Engineer: A histidine, the first of an adjacent pair in a loop, marks this site on a copper-binding protein from Piscinibacter. The binder is an antibody Fv, numbered sequentially along each chain.

Target: MKRRLLLQSLGTAVAATAMSAGMAEPLPSDPLRGEIVKIDPERGTVELQHEPIPYLRLPGKRTVFRYHHPTVVLRVKAGDRVIFRADRFDGALVVTGPMIPLPR

Starting design: VH: EVQLVQSGAEVKKPGESLKISCKGSGYNFTYSYIGWVRQMPGKGLEWMGIISVRLGITRYSPSFQGQVTISADKSISTAYLQWSSLKASDTAMYYCARLNPYTAAYDFWGQGTLVTVSS VL: DIVMTQSPDSLAVSLGERATINCKSSQSLDEIYGLPHVLAWYQQKPGQPPKLLIYWASKRASGVPDRFSGSGSGTDFTLTISSLQAEDVAVYYCQQIGPDGSTFGQGTKVEIK

Co-folded model of the target and the binder:
């Protein structure tokens, strides 16, 4: 991220030398936007209304993701707009980083 | 009633392998998170790592990464802590504990498994 | 790794008096834009497994007597036993719990003076 795109931001002069085959699609390490529909702590799942995620083959819709630790959802609730990251492990869709509430 | 029952005490020699167990009952073990904690004789508690049983995802303390293996068998509601080659410094009490899915605190603990490694 | 440091290492308190145990984390547990962390307190009596007393810094676990209370935020946390009873002789541990790992404090032994 850092380097390559990320973004930080700002050293994107290097991005022109990146693989020219690259499309402007999100990568597994890129932040995604969504809104929390429901959290099920018993099953360790969060349902998100999210933007399209091509690398997971998900259109912009409601999708149930799993999380690996209860603290991932500790500071968020249904109705929150969030930034999150997700990937697929053994066929399961998993939130892979913190869920960060967006400013209102 | 939630219970975690650990396997019995072990007396081993350096270089031997060992796999100790923690069997959960009274709740849905598949959706649980099981942590392991070491306590060397006369010393404090040391967090070793955790497994998300449903996902099979593990996290280890840096001090224990590569030193032990945490695993689980959902079909028999059992988590495991395993060494491929024990050292005398592995002599300790080992606890398993359930991380509560709502509070994210360790609310139920096994009785402990004493592992003694001596030449 | 987040280091949890307790003080004092041991504490002698008369029956019925207040015992106070402090725990300090090497970084804030309240970070909004990072990984969230839980602060918990445990009691361990000789020959027994640890028992959860407090979670979320101040919430008592089920069945824990009212004389146990927790407070604090950020990097500074306190466990208070308002009126020490004989059965409260134990070692007390704080713990930070996060999605990438956890650490305990070194423990505080509480004895009757």
């Amino acid at each position: 991220m850092k380097r390559r795109l990320l973004l930080q931001s700002l050293g994107t002069a290097v991005a022109a030398t990146a693989m020219s085959a690259g499309m402007a699609e999100p990568l597994p390490s890129d932040p995604l936007r969504g809104e929390i529909v429901k959290i099920d702590p018993e099953r360790g799942t969060v349902e998100l209304q999210h933007e399209p995620i091509p690398y997971l083959r998900l259109p912009g819709k409601r999708t149930v993701f799993r999380y690996h630790h209860p603290t991932v959802v500790l500071r968020v609730k249904a109705g929150d707009r969030v930034i999150f990251r997700a990937d697929r492990f053994d066929g399961a869709l998993v939130v892979t980083g913190p869920m960060i509430p967006l400013p209102r | 009633e939630v219970q975690l029952v650990q396997s019995g005490a072990e007396v081993k020699k350096p270089g031997e392998s060992l796999k100790i167990s923690c069997k959960g009952s009274g709740y849905n073990f598949t959706y649980s998170y099981i942590g392991w904690v070491r306590q060397m004789p006369g010393k404090g508690l040391e967090w070793m790592g955790i497994i998300s049983v449903r996902l099979g995802i593990t996290r280890y303390s840096p001090s224990f990464q590569g030193q032990v293996t945490i695993s689980a068998d959902k079909s028999i509601s059992t988590a495991y802590l395993q060494w491929s080659s024990l050292k005398a410094s592995d002599t300790a009490m080992y606890y398993c504990a359930r991380l509560n899915p709502y509070t994210a605190a360790y609310d139920f603990w096994g009785q402990g498994t004493l592992v003694t490694v001596s030449s | 790794d987040i280091v949890m440091t307790q003080s004092p290492d041991s504490l002698a308190v008369s029956l019925g008096e207040r015992a106070t145990i402090n725990c300090k984390s090497s970084q804030s547990l309240d970070e909004i834009y990072g990984l969230p962390h839980v602060l918990a307190w445990y009691q361990q009596k000789p020959g027994q497994p640890p028992k959860l007393l407090i979670y979320w810094a101040s919430k008592r676990a089920s069945g824990v007597p009212d004389r146990f209370s927790g407070s604090g935020s950020g990097t500074d946390f306190t466990l208070t036993i308002s009126s020490l009873q004989a059965e409260d002789v134990a070692v007390y541990y704080c713990q930070q719990i996060g999605p990438d790992g956890s650490t305990f404090g070194q423990g505080t032994k509480v004895e009757i003076k």

Analyst: That is the target's His68, followed by His69 and a short helix beginning at Pro70. Every structure and binding effect we discuss is computed rather than measured.

Engineer: Heavy-chain Ile57 rests against the target's His68. True or false: I57Q would outperform the starting baseline.

Analyst: False, it is predicted to underperform. Gln57 only grazes His68, although heavy-chain Tyr31 picks up the target's Glu42. A branched hydrocarbon probably covers the ring better than a flexible amide does.

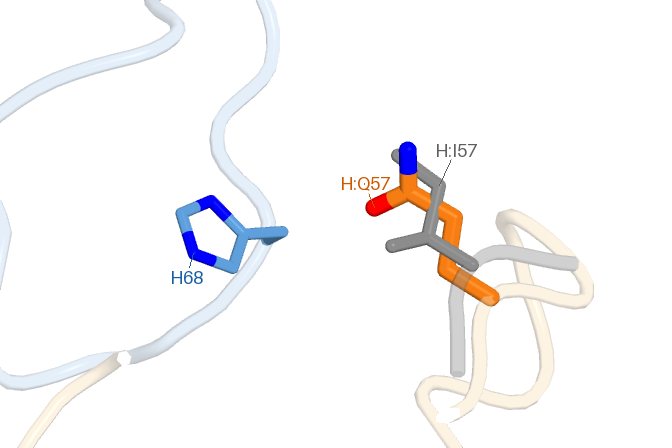
Heavy-chain I57Q beside His68, with the old side chain gray, the new one orange and the target blue. These views use one predicted model apiece and draw its polar contacts as dashes; some don't hold up in repeat predictions, and the text doesn't count them.

Engineer: Heavy-chain Pro101 brushes the target's Pro41, Glu42 and Pro70. Does P101F disrupt association?

Analyst: Yes, predicted association is severely disrupted, and no reliable placement emerges. Proline may hold the CDR-H3 loop in shape, or phenylalanine may be too large here.

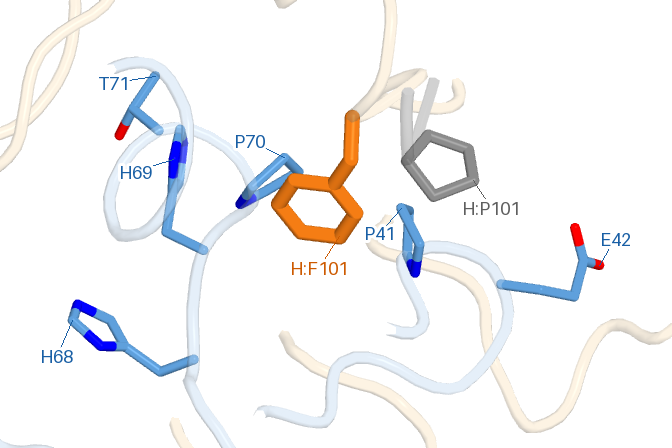
Heavy-chain P101F laid onto the earlier pose, near Pro41, Glu42 and Pro70.

Engineer: Heavy-chain Tyr33 covers the target's His68, His69 and Pro70, while heavy-chain Leu55 meets Arg66, His68 and Val94. What's the verdict on Y33N with L55Y?

Analyst: Unfavourable, with far weaker predicted binding and no trustworthy pose. Losing an aromatic face or crowding the leucine's spot could each be responsible.

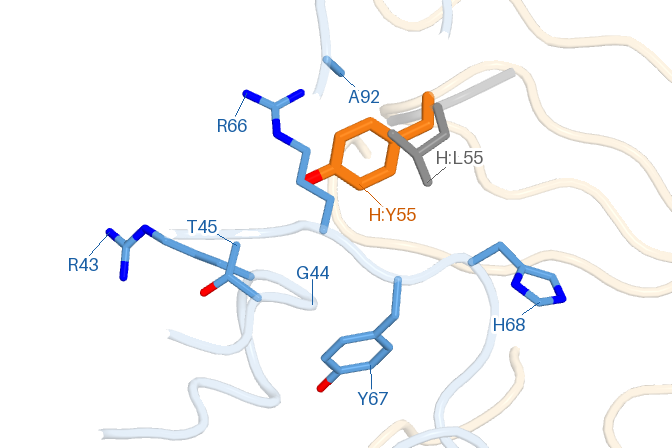
Heavy-chain L55Y laid onto the earlier pose, near Arg66 and His68.

Engineer: Heavy-chain Asn100 skims the target's Pro70. Does N100M push affinity up or down?

Analyst: Far down in the prediction, with the binding position left uncertain. So faint a contact doesn't explain that, though asparagine may support the loop's conformation.

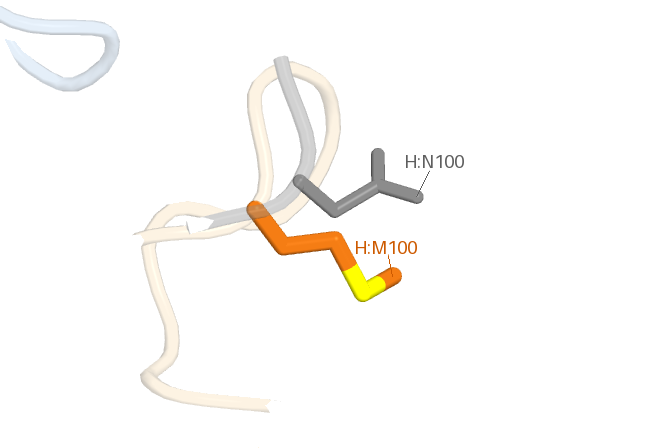
Heavy-chain N100M, with no target residue close enough to draw.

Engineer: Heavy-chain Ser52 lies against the target's His68, and light-chain His37 grazes Arg75. True or false: S52N with H37Y would beat the baseline.

Analyst: True, the pair is predicted to beat it and becomes the baseline. Asn52 hydrogen-bonds to the His68 backbone, Tyr37 still only grazes Arg75, and heavy-chain Tyr33 leaves His68. The longer amide plausibly helps by reaching the backbone, but neither mutation is tested alone.

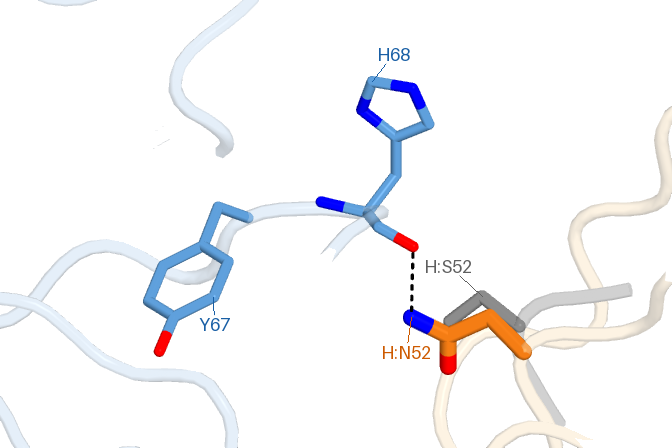
Heavy-chain S52N beside Tyr67 and His68.

Engineer: Heavy-chain Arg54 sits near the target's Arg66, positive against positive, and heavy-chain Leu99 contacts His69 and Pro70. Does R54D with L99H disrupt association?

Analyst: Yes, the model shows severe disruption and no dependable pose. Aspartate might seem a natural partner for Arg66, but any benefit could be hidden by putting polar histidine in the leucine's place.

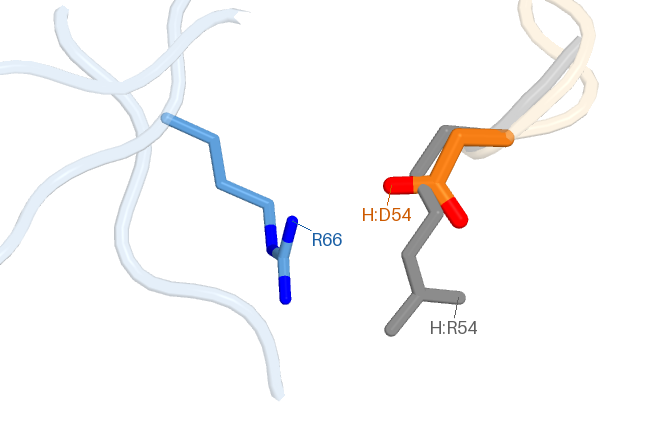
Heavy-chain R54D laid onto the earlier pose, beside Arg66.

Engineer: Heavy-chain Tyr33 now lies on the target's His69 and Pro70, and heavy-chain Tyr102 on Pro41. What's the verdict on Y33S with Y102L?

Analyst: Strongly unfavourable for predicted binding, with no convincing placement. Aromatic rings often stack well on proline, and removing both probably costs too much.

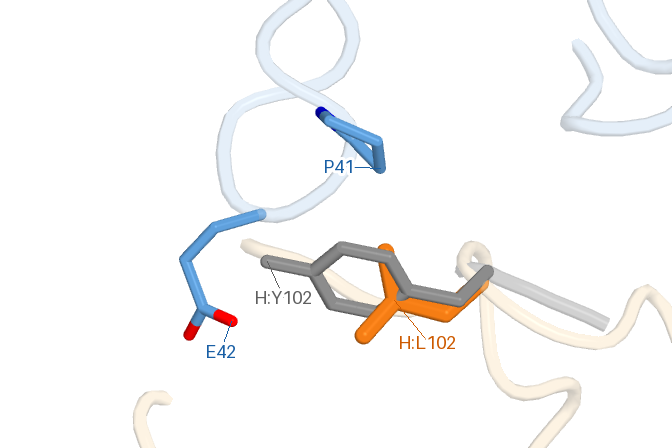
Heavy-chain Y102L laid onto the earlier pose, near Pro41 and Glu42.

Engineer: Light-chain Ile32 has no lasting contact with the target. I'd welcome your opinion on which way I32G moves affinity.

Analyst: Up, by prediction, and it joins the baseline. Gly32 makes no lasting contact either, but the pose shifts. The contacts don't explain the gain, though glycine may let CDR-L1 settle differently.

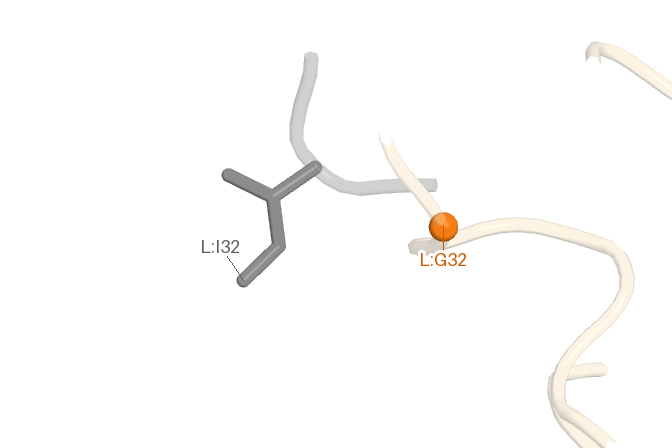
Light-chain I32G with the old binder laid onto the new pose and no target residue close enough to draw.

Engineer: Heavy-chain Leu55 leans on the target's Arg66, and the backbone of light-chain Gly98 hydrogen-bonds to His69. True or false: L55R with G98F would outperform the baseline.

Analyst: False, it is expected to fall far short. The pose moves, and Arg55 hydrogen-bonds to the target's Arg43 backbone while setting its charge against Arg66. Phe98 only brushes His69 and Thr71, and light-chain Gly98 and Pro99's backbone bonds to the histidines are gone. Either repulsion or bulk could be to blame.

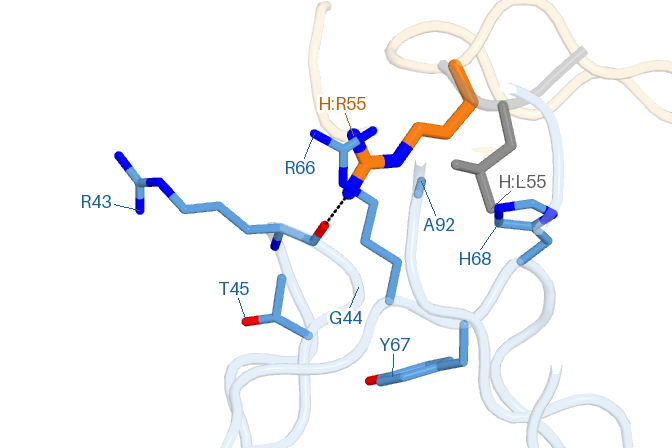
Heavy-chain L55R near Arg43, Arg66 and His68.

Engineer: Heavy-chain Asn52 now hydrogen-bonds to the target's backbone at Tyr67 and His68, while light-chain Tyr37 skims Leu74 and Arg75. Does reverting them, N52S with Y37H, disrupt association?

Analyst: Yes, modelled association weakens. Ser52 touches His68 without those bonds, and His37 grazes Arg75. Heavy-chain Tyr33 and Leu55 regain His68, apparently without compensating. The baseline keeps Asn52 and Tyr37.

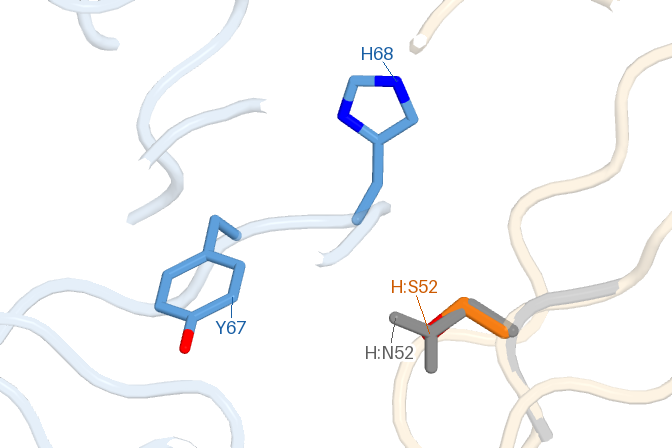
Heavy-chain N52S beside Tyr67 and His68.

Engineer: Heavy-chain Ala104 touches the target's Pro70, and light-chain Pro36 nestles among Thr71, Leu74 and Arg75. What's the verdict on A104G with P36V?

Analyst: Unfavourable, with weaker predicted binding. Gly104 nearly loses Pro70, while Val36 keeps the proline's partners. The missing methyl, looser loops or both may account for it.

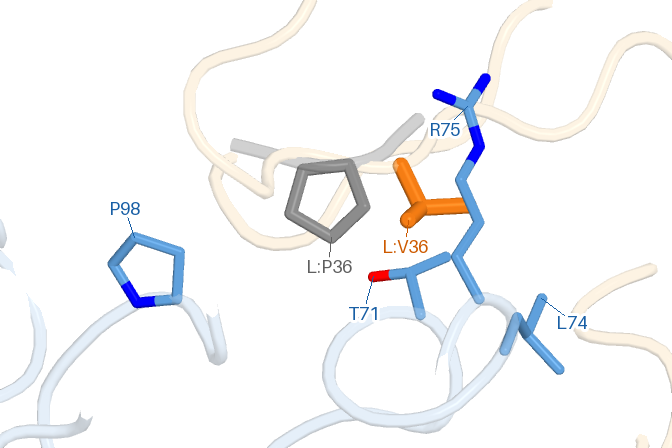
Light-chain P36V among Thr71, Leu74 and Arg75.

Engineer: Take heavy-chain Y102L alone, replacing the ring on the target's Pro41. Does affinity go up or down?

Analyst: Down, as computed. Leu102 still reaches Pro41, so a flat ring probably fits better than a branched chain. The milder loss suggests that Y33S contributed to the earlier collapse, although the baseline has since changed.

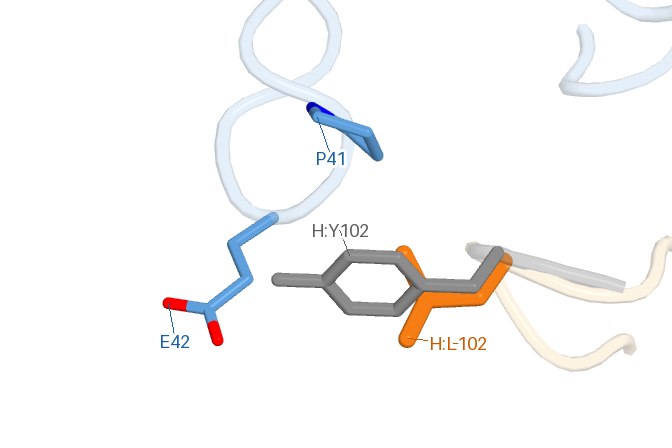
Heavy-chain Y102L beside Pro41 and Glu42.

Engineer: Light-chain Leu35 rests on the target's Pro98. True or false: L35P would outperform the baseline.

Analyst: False, the two are predicted to roughly tie, so Leu35 stays. Pro35 gives up Pro98 and skims Arg75, while the backbone of light-chain Gly34 gains a hydrogen bond to Arg75. These changes may offset each other.

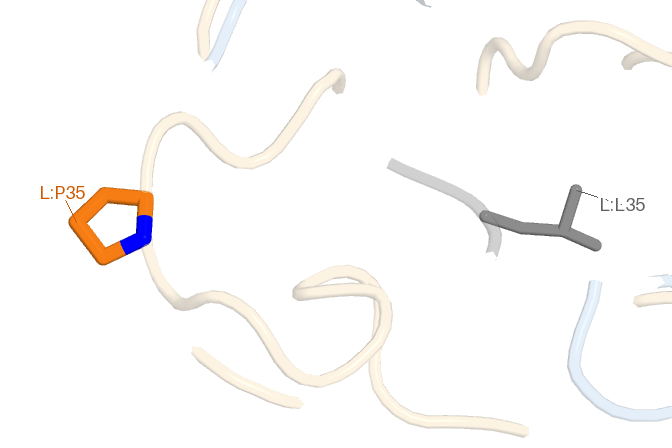
Light-chain L35P with the old binder laid onto the new pose and no target residue close enough to draw.

Engineer: Heavy-chain Leu99 lies against the target's His69 and Pro70, whereas heavy-chain Ala105 has no steady partner. Does L99A with A105P disrupt association?

Analyst: Yes, predicted association suffers. Neither new residue holds a contact, heavy-chain Ala104 loses Pro70, and light-chain Gly98 loses its bond to His69, though heavy-chain Tyr33 regains His68. Alanine may leave a gap, or proline may distort the loop.

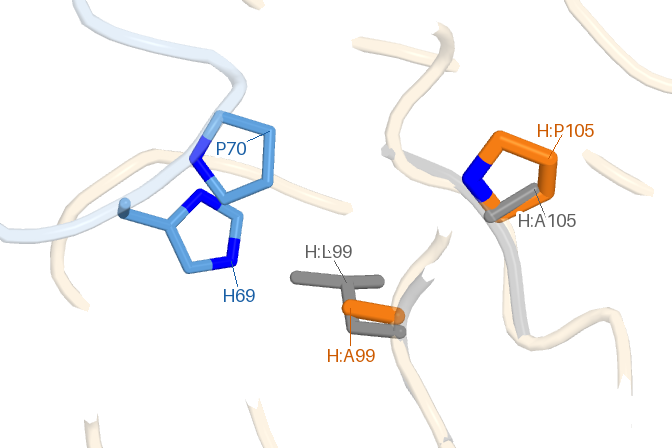
Heavy-chain L99A and A105P near His69 and Pro70.

Engineer: Heavy-chain Arg54 still has its charge near the target's Arg66. What's the verdict on R54K?

Analyst: Favourable: predicted binding improves, and Lys54 enters the baseline. The like charges remain close, but lysine now lies against Arg66. Its slimmer chain may fit where arginine's broad tip cannot.

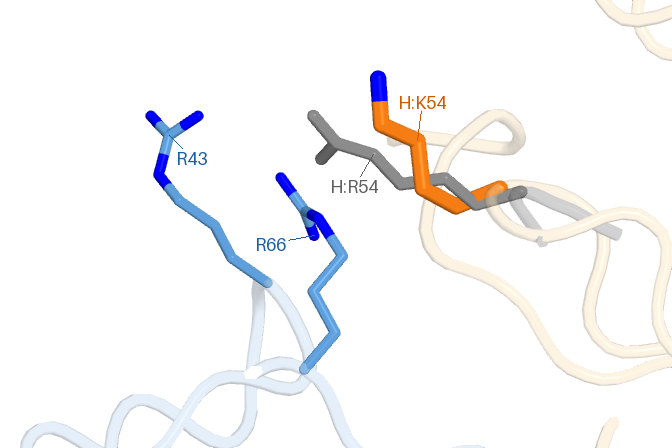
Heavy-chain R54K near Arg43 and Arg66.

Engineer: On this baseline, light-chain Leu35 still meets the target's Pro98. Which way does L35P push affinity now?

Analyst: Neither direction, the prediction suggests, and leucine stays. Pro35 again only brushes Arg75, this time without the added hydrogen bond. The Pro98 contact may simply be worth little.

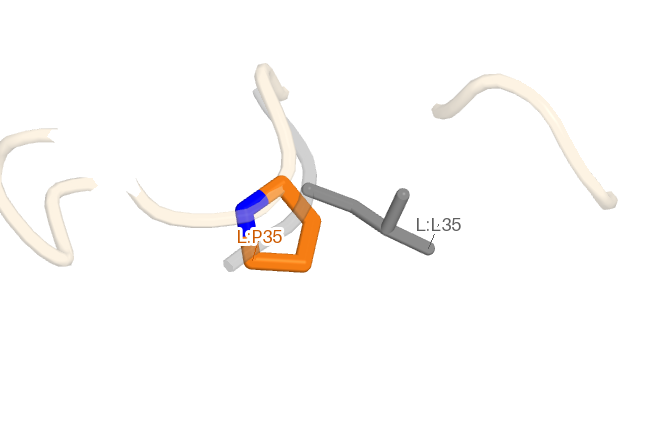
Light-chain L35P with the old binder laid onto the new pose and no target residue near enough to show.

Engineer: Heavy-chain Arg59 grazes the target's His68, and heavy-chain Tyr102 covers Pro41. True or false: R59W with Y102S would outperform the baseline.

Analyst: False, it is predicted to underperform. Trp59 settles on His68 and His69, but heavy-chain Asn52 loses its bond to Tyr67, and both it and Ile57 lose their packing against His68. Ser102 hardly reaches Pro41. Tryptophan may displace useful neighbours, and the lost tyrosine may also cost.

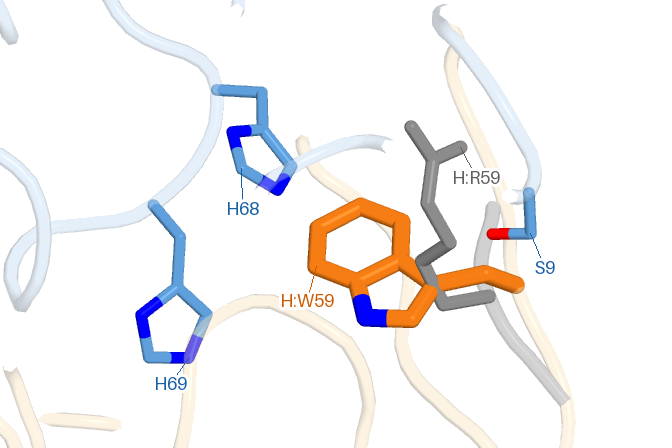
Heavy-chain R59W with the old binder laid onto the new pose, near His68 and His69.

Engineer: Which design comes out best overall?

Analyst: The one carrying heavy-chain S52N and R54K with light-chain I32G and H37Y. Its predicted binding is far better than the starting design's, and its modelled interface is confident.

Final design: VH: EVQLVQSGAEVKKPGESLKISCKGSGYNFTYSYIGWVRQMPGKGLEWMGIINVKLGITRYSPSFQGQVTISADKSISTAYLQWSSLKASDTAMYYCARLNPYTAAYDFWGQGTLVTVSS VL: DIVMTQSPDSLAVSLGERATINCKSSQSLDEGYGLPYVLAWYQQKPGQPPKLLIYWASKRASGVPDRFSGSGSGTDFTLTISSLQAEDVAVYYCQQIGPDGSTFGQGTKVEIK

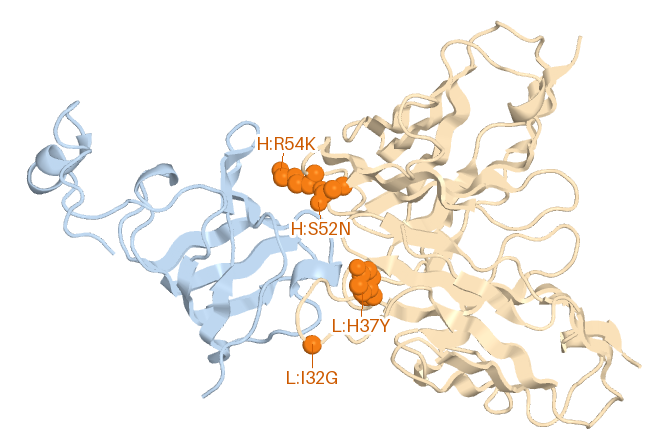
The final complex, with the target pale blue, the binder pale orange and the changed side chains as orange spheres.

Engineer: So what does this target want from a binder?

Analyst: The predictions favour close cover of the target's His68, His69 and Pro70 by heavy-chain Tyr33, Leu55, Ile57, Leu99 and Ala104, an aromatic ring supported by nonpolar side chains. Hydrogen bonds complete that core, from the heavy-chain Asn52 amide to the target's backbone and from the light-chain Gly98 and Pro99 backbone to the histidines. Much of this evidence comes from paired mutations, so individual shares are uncertain.

Around the core, they favour tyrosine at heavy-chain 102 against the target's Pro41, and lysine over arginine at heavy-chain 54 beside Arg66. In the light chain they favour Gly32 and keeping Tyr37, with Pro36 and Trp56 against the target's Leu74, while position 35 accepts leucine or proline. They argue against glutamine at heavy-chain 57, bulkier residues at heavy-chain 100 and 101 despite their faint contacts, and combinations that add large side chains at the cost of the hydrogen bonds around the histidine pair.